# Reading a Binder Interface, Substitution by Substitution

The target is the DUF5753 domain-containing protein from unclassified Streptomyces.

Target sequence: MRHYGALLMPGPLQTEEYARAIMLSYDKHIPEESLERSVEVRLARQELLTSGGRELFYILDEAVVRRHVGGRGVMRAQLERLAELSAKPGVNIQILPFSIGAHAGIQGPFSHFEFEADEMPDSLYLENPRGDAYTTNAPEETGRYLERFWELEDLAIKENVGDLLRSLAVRIEDGRDDLETLLEPAAVAE

Starting binder: MEDLTKLLKELKKIVKNDEKDGEIVDELIDLLKEIEKNGDDDDDDEEIMEKIFQQIIKIIARIFVQ

This is the structural model for those sequences.
Amino acid sequence: MRHYGALLMPGPLQTEEYARAIMLSYDKHIPEESLERSVEVRLARQELLTSGGRELFYILDEAVVRRHVGGRGVMRAQLERLAELSAKPGVNIQILPFSIGAHAGIQGPFSHFEFEADEMPDSLYLENPRGDAYTTNAPEETGRYLERFWELEDLAIKENVGDLLRSLAVRIEDGRDDLETLLEPAAVAE
Amino acid sequence: MEDLTKLLKELKKIVKNDEKDGEIVDELIDLLKEIEKNGDDDDDDEEIMEKIFQQIIKIIARIFVQ
């Protein structure tokens, strides 16, 4: 499985509190019982990351690892968890930095699936903002997106990703990289 | 179709804690059995197979992406 994530931490990589914060952002009035059930389903799926002989390749846009989903504390714990996951066999995490500018994935997230079953063709999954999804197994389309994924890999940070994520977790609590700090006059720092 | 049946059975194990997806996988297994009974020369079988593939992709995306 190959996934490019543009805006959100993929569900299997989420901590409980990150998942809770996302669900509340979609529905502020979600009943607590329904919220707890939805979180439990998501956490049960995360066991599959560690229980299978699968190769999972995630490229995450810098926006995914910088947005303070749930606030600074929740996001720090999320980045620490992501660093742990990056060290697990069969889980490959790469970060696409803002500094590369425009890229082959700029239009949005996508997933490419390869299957061991001969009857199941390579497949593409494109998430629609309305909750619908586009799926296809047309070789020209699946091949095009596989090439896009490889182009993103060539540009992504793929070495020492765990250390990068831990460093980012510390900086999030610090707040030094917050956009608002650019409004602070240097003379005030005196 | 043996490999696809194995895929669906493995998928059922993965989603056994999700009643909705578990029911979808059971329906897909039944559809695949019906295709195997009717033979390979039915044009409707290709359309049904595409629907099976789309549902498999959506379930897998719920597990590994969403």
């Amino acid at each position: 499985m190959r996934h490019y994530g543009a805006l959100l931490m993929p569900g299997p990589l989420q901590t409980e509190e990150y998942a809770r914060a996302i669900m509340l952002s979609y529905d502020k009035h979600i009943p607590e019982e329904s919220l707890e059930r939805s979180v439990e389903v998501r956490l049960a799926r995360q066991e599959l990351l560690t229980s299978g002989g699968r190769e999972l390749f995630y490229i995450l846009d810098e926006a995914v690892v910088r947005r303070h989903v749930g606030g600074r504390g929740v996001m720090r714990a999320q980045l620490e968890r992501l660093a742990e996951l990056s060290a697990k066999p069969g889980v490959n995490i790469q970060i696409l930095p803002f500094s590369i500018g425009a890229h082959a994935g700029i239009q949005g997230p996508f997933s490419h699936f390869e299957f061991e079953a001969d009857e199941m063709p390579d497949s593409l999954y494109l998430e629609n903002p309305r909750g619908d999804a586009y799926t296809t197994n047309a070789p020209e389309e699946t091949g095009r997106y596989l090439e896009r994924f490889w182009e993103l890999e060539d540009l992504a940070i793929k070495e020492n990703v765990g250390d990068l994520l831990r460093s980012l977790a510390v900086r999030i609590e610090d707040g030094r990289d917050d956009l608002e700090t650019l409004l602070e006059p240097a003379a005030v720092a005196e | 179709m043996e490999d696809l049946t194995k895929l669906l059975k493995e998928l059922k194990k993965i989603v056994k804690n999700d009643e909705k997806d578990g029911e979808i996988v059971d329906e897909l297994i039944d559809l695949l059995k019906e295709i195997e009974k009717n033979g390979d020369d039915d044009d409707d079988d290709e359309e049904i197979m595409e629907k099976i593939f789309q549902q498999i992709i959506k379930i897998i995306a719920r597990i590994f992406v969403q």

Every structure and binding effect described here is a model's prediction, not an experimental finding.

## Phenylalanine 64 to methionine, valine 65 to threonine, glutamine 66 to asparagine

Q: These neighbours close the binder's last helix and its tail. Phe64 packs against the target's Arg54 and Leu56, and its backbone hydrogen-bonds to Tyr58. Val65 packs on His3. Val65 and Gln66 both pair backbone to backbone with Gly11, and Gln66 also hydrogen-bonds to Tyr125. Do the three substitutions together tend to improve or spoil binding to the target?

A: They are predicted to spoil it, so the starting design remains the best. Met64 shifts to the target's Pro12, Leu49 and Leu56, Thr65 makes only slight contact, and the backbone of Asn66 bonds to Arg42 instead. Losing the paired backbones at Gly11 is a likely cause, though the three changes can't be separated.

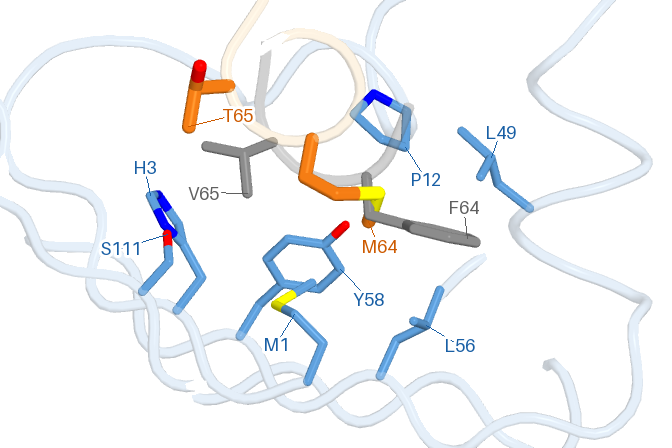
Close-up of phenylalanine 64 to methionine and valine 65 to threonine, with the old side chains gray, the new ones orange and the target's Met1, His3, Pro12, Leu49, Leu56, Tyr58 and Ser111 blue. Here and below, any dashes link polar atoms that lie close in one sampled model; only those that persist from model to model count as bonds in the text.

## Aspartate 3 to serine

Q: Asp3, in the binder's first helix, packs on the target's Ala117 but sits near Asp118 and Glu119, which carry the same negative charge. Is the serine mutant expected to keep, gain or lose binding?

A: It is likely to keep it, at about the same level, and the best design so far stands. Ser3 still packs on Ala117, and its side chain now hydrogen-bonds to Glu119 and to the backbone of Asp118. Removing a like charge looks favorable on paper, but the prediction shows no clear benefit.

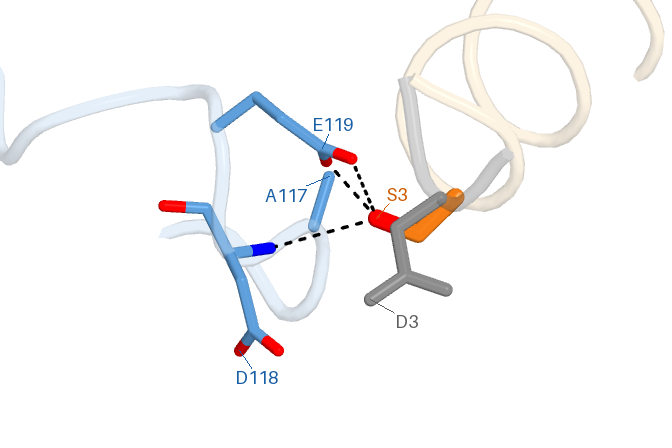
Close-up of aspartate 3 to serine, with the target's Ala117, Asp118 and Glu119.

## Glutamate 50 to arginine

Q: Glu50 lies in the binder's third helix and has no steady contact with the target. How does reversing its charge change affinity?

A: It probably leaves affinity unchanged, by this prediction, and Glu50 stays. Arg50 finds no steady partner on the target either, which fits the flat result.

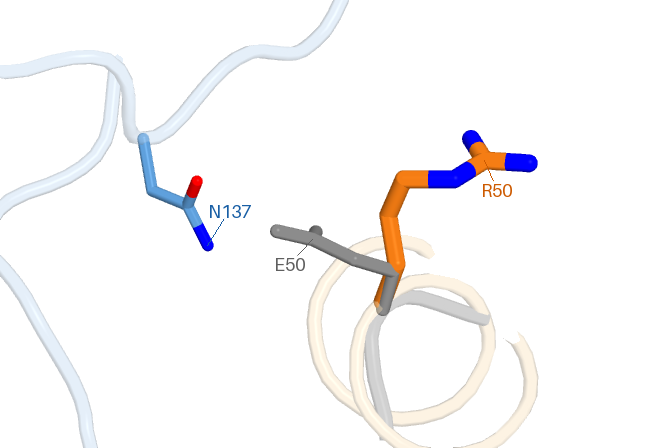
Close-up of glutamate 50 to arginine, with the target's Asn137.

## Aspartate 18 to lysine, aspartate 21 to serine, isoleucine 57 to valine

Q: Asp18, in a loop, forms a salt bridge with the target's Arg45, and Asp21, in the second helix, just brushes the same arginine. Ile57, in the third helix, packs on Phe113, Met120, Ser123, Tyr125 and Thr135. Which direction does affinity move when all three change?

A: Downward, according to the prediction, and none of the three is kept. Lys18 now places a positive charge near Arg45, Ser21 has no steady contact, and Val57 keeps every partner except Met120. Swapping attraction for repulsion at Arg45 may explain the loss, but the mutant doesn't isolate it.

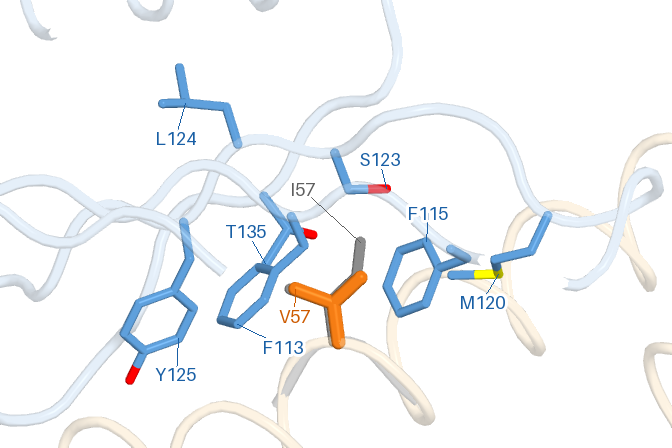
Close-up of isoleucine 57 to valine, with the target's Phe113, Phe115, Met120, Ser123, Leu124, Tyr125 and Thr135.

## Isoleucine 14 to methionine

Q: Ile14, in the first helix, packs on the target's Leu48. Does methionine there tend to improve or spoil binding?

A: It is predicted to improve it, and Met14 is carried forward in a new best design. Met14 holds Leu48 and also reaches Arg54. Nearby, Leu7 and Ile56 gain contact with Phe115 and Phe64 gains Leu48, while Ile60 loses Phe115. A longer, flexible nonpolar side chain probably covers more of this surface.

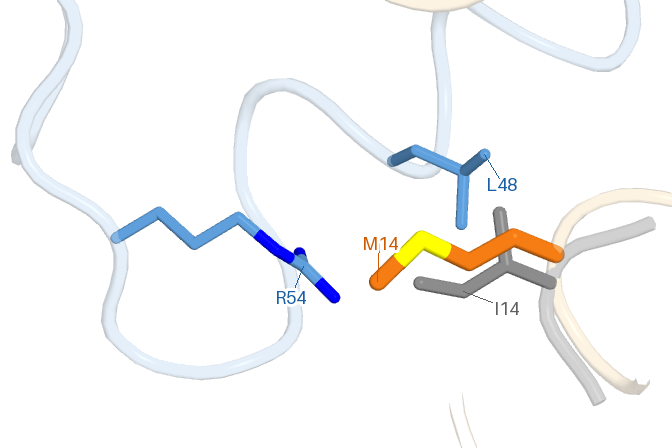
Close-up of isoleucine 14 to methionine, with the target's Leu48 and Arg54.

## Methionine 1 to leucine, isoleucine 57 to leucine, phenylalanine 64 to valine

Q: The binder's Met1 hydrogen-bonds to the target's Glu119 through its backbone. Ile57 packs on Phe113, Met120, Ser123, Tyr125 and Thr135. Phe64 now packs on Leu48, Arg54 and Leu56, with its backbone bonded to Tyr58. Is this triple mutant expected to keep, gain or lose binding?

A: It is likely to lose a great deal of it, so the design with Met14 remains the best. Leu1 keeps its backbone bond, but Leu57 drops Met120 and Tyr125. Val64 keeps the bond to Tyr58 yet exchanges its packing partners for the target's Met1 and Phe113. Valine's smaller size may leave the Leu48 and Leu56 area less covered, though the blame can't be divided among the three.

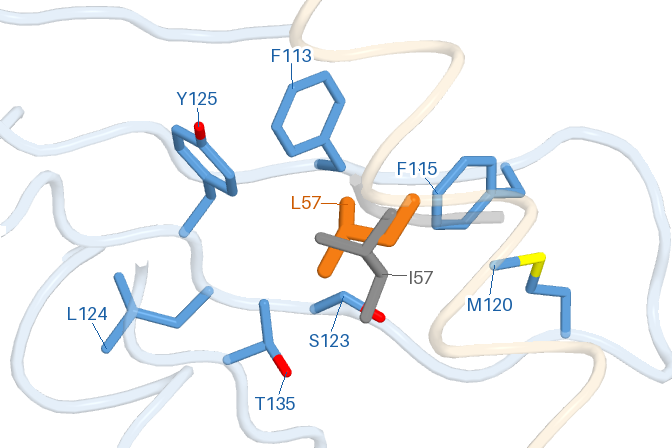
Close-up of isoleucine 57 to leucine, with the target's Phe113, Phe115, Met120, Ser123, Leu124, Tyr125 and Thr135.

## Phenylalanine 53 to histidine

Q: Phe53, in the third helix, packs on the target's Glu119, Met120 and Pro121. How does histidine, smaller and more polar but still aromatic, change affinity?

A: It probably leaves affinity about where it was, as modelled, and Phe53 is retained. His53 still packs on Met120 and Pro121, and its side chain hydrogen-bonds to Asn137 and to the backbone of Glu119. These polar contacts may offset the loss of greasy surface.

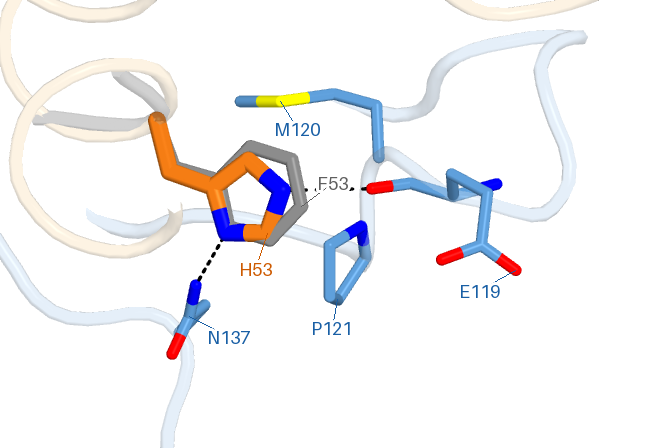
Close-up of phenylalanine 53 to histidine, with the target's Glu119, Met120, Pro121 and Asn137.

## Isoleucine 57 to arginine, arginine 62 to isoleucine, isoleucine 63 to leucine

Q: All three sit in the third helix. Ile57 packs on the target's Phe113, Met120, Ser123, Tyr125 and Thr135, the backbone of Arg62 bonds to Arg45, and Ile63 packs on Leu48. Which way does affinity move with this mutant?

A: Sharply downward, the model predicts, and nothing is carried forward. Arg57 hydrogen-bonds to Thr135 and Asn137 but leaves Phe113, Met120 and Tyr125. Ile62 makes only faint contact with Arg45, and Leu63 packs on Arg45 instead of Leu48. A large charged side chain is probably a poor replacement for Ile57 beside those nonpolar and aromatic residues, although the other two changes may contribute.

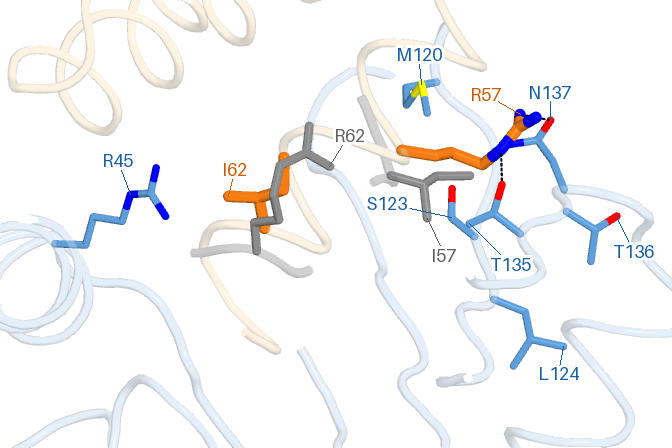
Close-up of isoleucine 57 to arginine and arginine 62 to isoleucine, with the target's Arg45, Met120, Ser123, Leu124, Thr135, Thr136 and Asn137.

## Alanine 61 to histidine

Q: Ala61, in the third helix, packs on the target's Tyr125. Does a larger, aromatic histidine tend to improve or spoil binding?

A: It seems to do neither, by prediction, and Ala61 stays. His61 keeps Tyr125 and adds Phe113. The extra aromatic contact is plausible chemistry, but it brings no clear predicted gain.

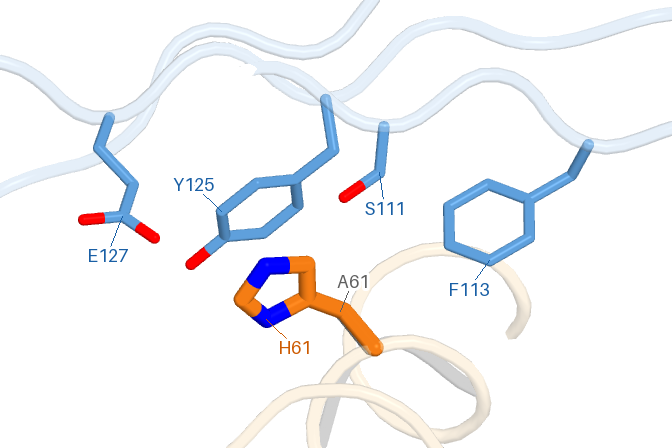
Close-up of alanine 61 to histidine, with the target's Ser111, Phe113, Tyr125 and Glu127.

## Aspartate 3 to serine, now alongside methionine 14

Q: This substitution returns in the design that carries Met14. Asp3 again packs on the target's Ala117, close to the negative Asp118 and Glu119. Is the mutant expected to keep, gain or lose binding this time?

A: It is likely to keep it, with about the same predicted affinity, so Asp3 remains. Ser3 again packs on Ala117 and bonds to Glu119 and to the backbone of Asp118. The site appears to accept either small polar residue, charged or not.

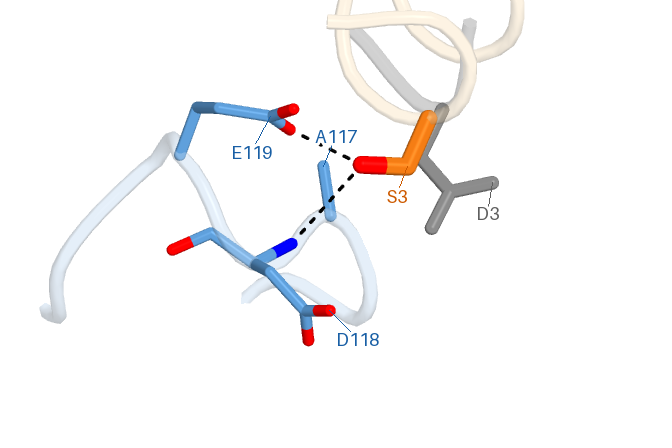
Close-up of aspartate 3 to serine in the later design, with the target's Ala117, Asp118 and Glu119.

## Asparagine 17 to histidine

Q: Asn17 sits in the loop after the first helix and only grazes the target's Val41 and Ala44. How does histidine change affinity?

A: It probably doesn't, according to the prediction, and Asn17 is kept. His17 packs more firmly on Ala44, but one small alanine likely offers little to gain.

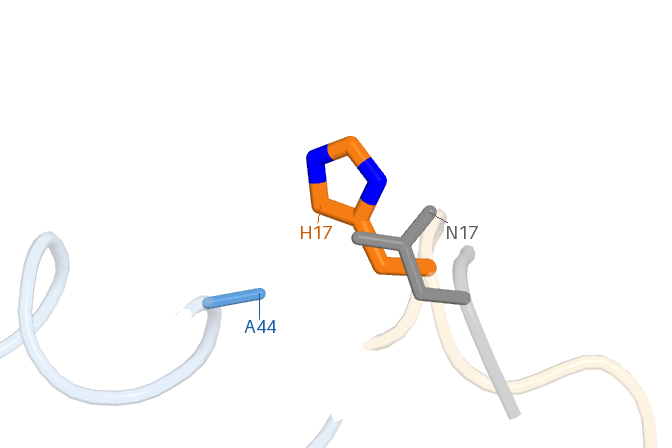
Close-up of asparagine 17 to histidine, with the target's Ala44.

## Phenylalanine 53 to isoleucine

Q: Phe53 packs on the target's Glu119, Met120 and Pro121. Which direction does affinity move when the aromatic ring gives way to a branched aliphatic side chain?

A: Downward, by prediction, and Phe53 stays in the best design so far. Ile53 keeps Met120 and Pro121 but loses Glu119. Around it, Leu7 lets go of Phe115 and Ala117, and Ile56 lets go of Phe115, while Leu4 gains Met120 and Ile60 gains Phe115. As this is a single substitution, the loss belongs to it; the smaller, non-aromatic side chain probably fills the site less well.

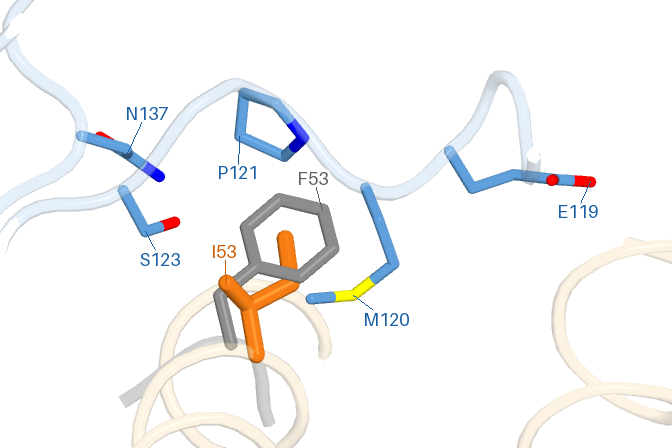
Close-up of phenylalanine 53 to isoleucine, with the target's Glu119, Met120, Pro121, Ser123 and Asn137.

## Phenylalanine 53 to tryptophan, isoleucine 57 to arginine, glutamine 66 to isoleucine

Q: Phe53 packs on the target's Glu119, Met120 and Pro121, and Ile57 on Phe113, Met120, Ser123, Tyr125 and Thr135. Gln66 pairs its backbone with Gly11 and hydrogen-bonds to Tyr125. Does this triple mutant tend to improve or spoil binding?

A: It is predicted to spoil it badly, and all three are dropped. Trp53 gains Phe115 and Asn137 but loses Glu119. Arg57 bonds to Thr135 and Asn137 while again leaving Phe113, Met120 and Tyr125. Ile66 keeps its backbone pairing and packs on Tyr125. Arginine 57 is the likeliest culprit, since it also appears in the earlier large loss, but neither mutant tests it alone.

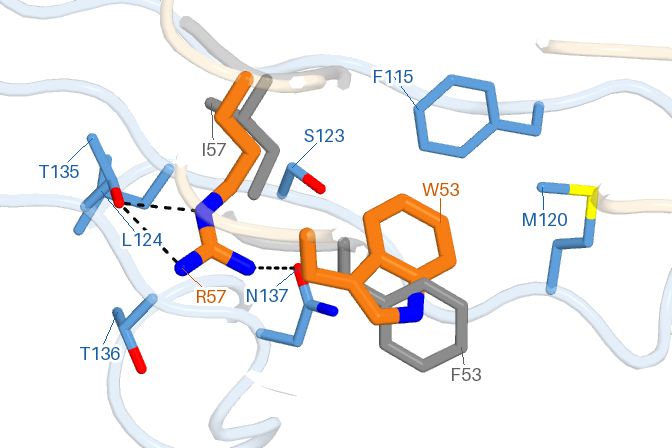
Close-up of isoleucine 57 to arginine and phenylalanine 53 to tryptophan, with the target's Phe115, Met120, Ser123, Leu124, Thr135, Thr136 and Asn137.

## Glutamate 36 to methionine

Q: Glu36, in the second helix, has no steady contact with the target. Is the methionine mutant expected to keep, gain or lose binding?

A: It is likely to keep it, with no clear predicted change, and Glu36 remains. Met36 doesn't contact the target steadily either, so little effect is unsurprising.

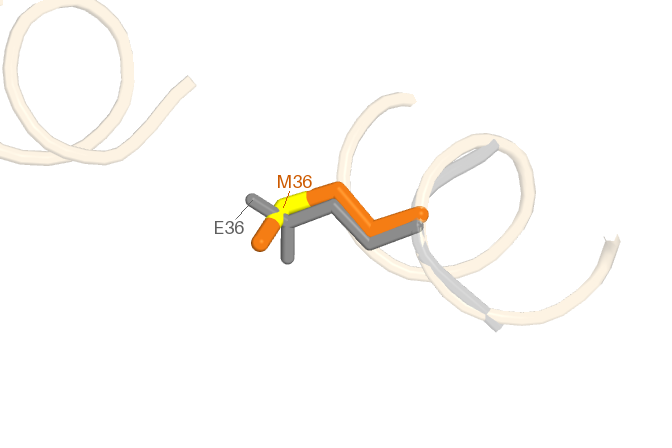
Close-up of glutamate 36 to methionine, where no target residue is close enough to be drawn.

## Isoleucine 57 to threonine, isoleucine 60 to serine, isoleucine 63 to leucine

Q: Along the third helix, Ile57 packs on the target's Phe113, Met120, Ser123, Tyr125 and Thr135, Ile60 on Phe113, and Ile63 on Leu48. How does changing all three alter affinity?

A: It probably raises it, the model predicts, and all three join Met14 in a new best design. Thr57 hydrogen-bonds to Ser123 and packs on Ser123, Tyr125 and Thr135, giving up Phe113 and Met120. Ser60 touches Phe113 and Phe115, Leu63 keeps Leu48, and Ala61 gains Phe113. Threonine's polarity may suit Ser123, but the gain belongs to the set.

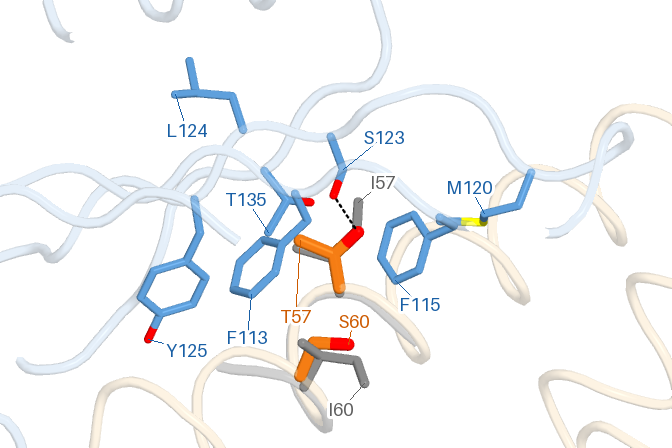
Close-up of isoleucine 57 to threonine and isoleucine 60 to serine, with the target's Phe113, Phe115, Met120, Ser123, Leu124, Tyr125 and Thr135.

## Methionine 1 to phenylalanine, asparagine 17 to histidine, threonine 57 to valine

Q: The binder's Met1 bonds to the target's Glu119 through its backbone, Asn17 now packs on Ala44, and Thr57 bonds to Ser123 while packing on Ser123, Tyr125 and Thr135. Which direction does affinity move with this mutant?

A: Nowhere clear; it is predicted to stay put, and none of the changes is adopted. Phe1 packs on Glu119 without the backbone bond, and His17 still packs on Ala44. Val57 loses the hydrogen bond but packs on Phe113 and Phe115 as well as Ser123, Tyr125 and Thr135. Added nonpolar contact may balance the lost bond.

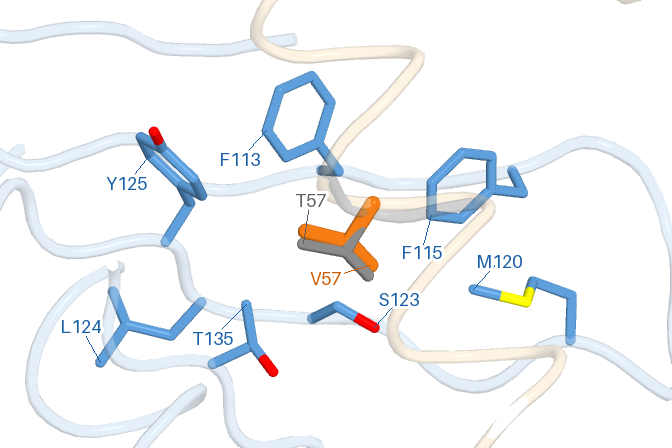
Close-up of threonine 57 to valine, with the target's Phe113, Phe115, Met120, Ser123, Leu124, Tyr125 and Thr135.

## The best design overall

The best design carries methionine 14, threonine 57, serine 60 and leucine 63, and its predicted binding is far better than the starting design's.

Final binder: MEDLTKLLKELKKMVKNDEKDGEIVDELIDLLKEIEKNGDDDDDDEEIMEKIFQQITKISARLFVQ

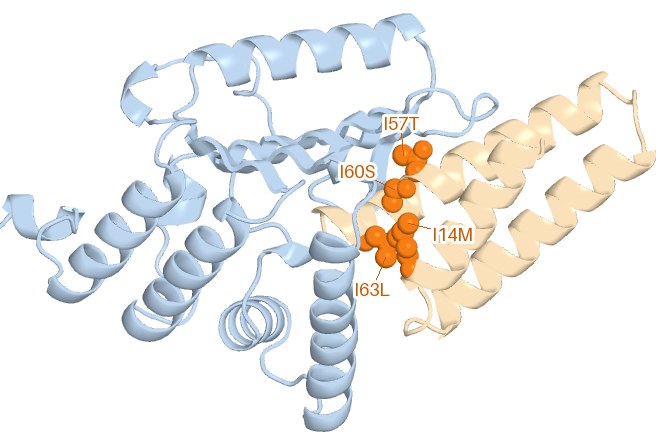
The whole final complex, with the target pale blue, the binder pale orange and the side chains that differ from the start shown as orange spheres.

## What this target wants from a binder

The predictions favor a third helix that lies along the target's Phe113, Met120 and Tyr125. At position 53, an aromatic side chain serves best: phenylalanine and histidine rank alike, isoleucine alone costs binding, and tryptophan is untested by itself. At position 57, choose something compact. Threonine belongs to the improved set, and valine holds level with it in a later combination. Avoid arginine, which appears in two large losses, though always in company.

Position 14 wants a long, flexible nonpolar side chain, and methionine is the one improvement shown by a single substitution. Serine 60 and leucine 63 come with the improved set, so their separate worth is unknown.

At the end of the helix, keep phenylalanine 64 over Leu48 and Leu56, and preserve the backbone pairing of residues 65 and 66 with Gly11; mutants that disturb either do worse, always with other changes present. Near Arg45, a negative residue such as aspartate 18 is the sensible choice, and lysine is best avoided, with the same caution.

Positions 3, 17 and 61 tolerate the substitutions tried alone, while 36 and 50 lack steady contacts and seem to matter little to binding.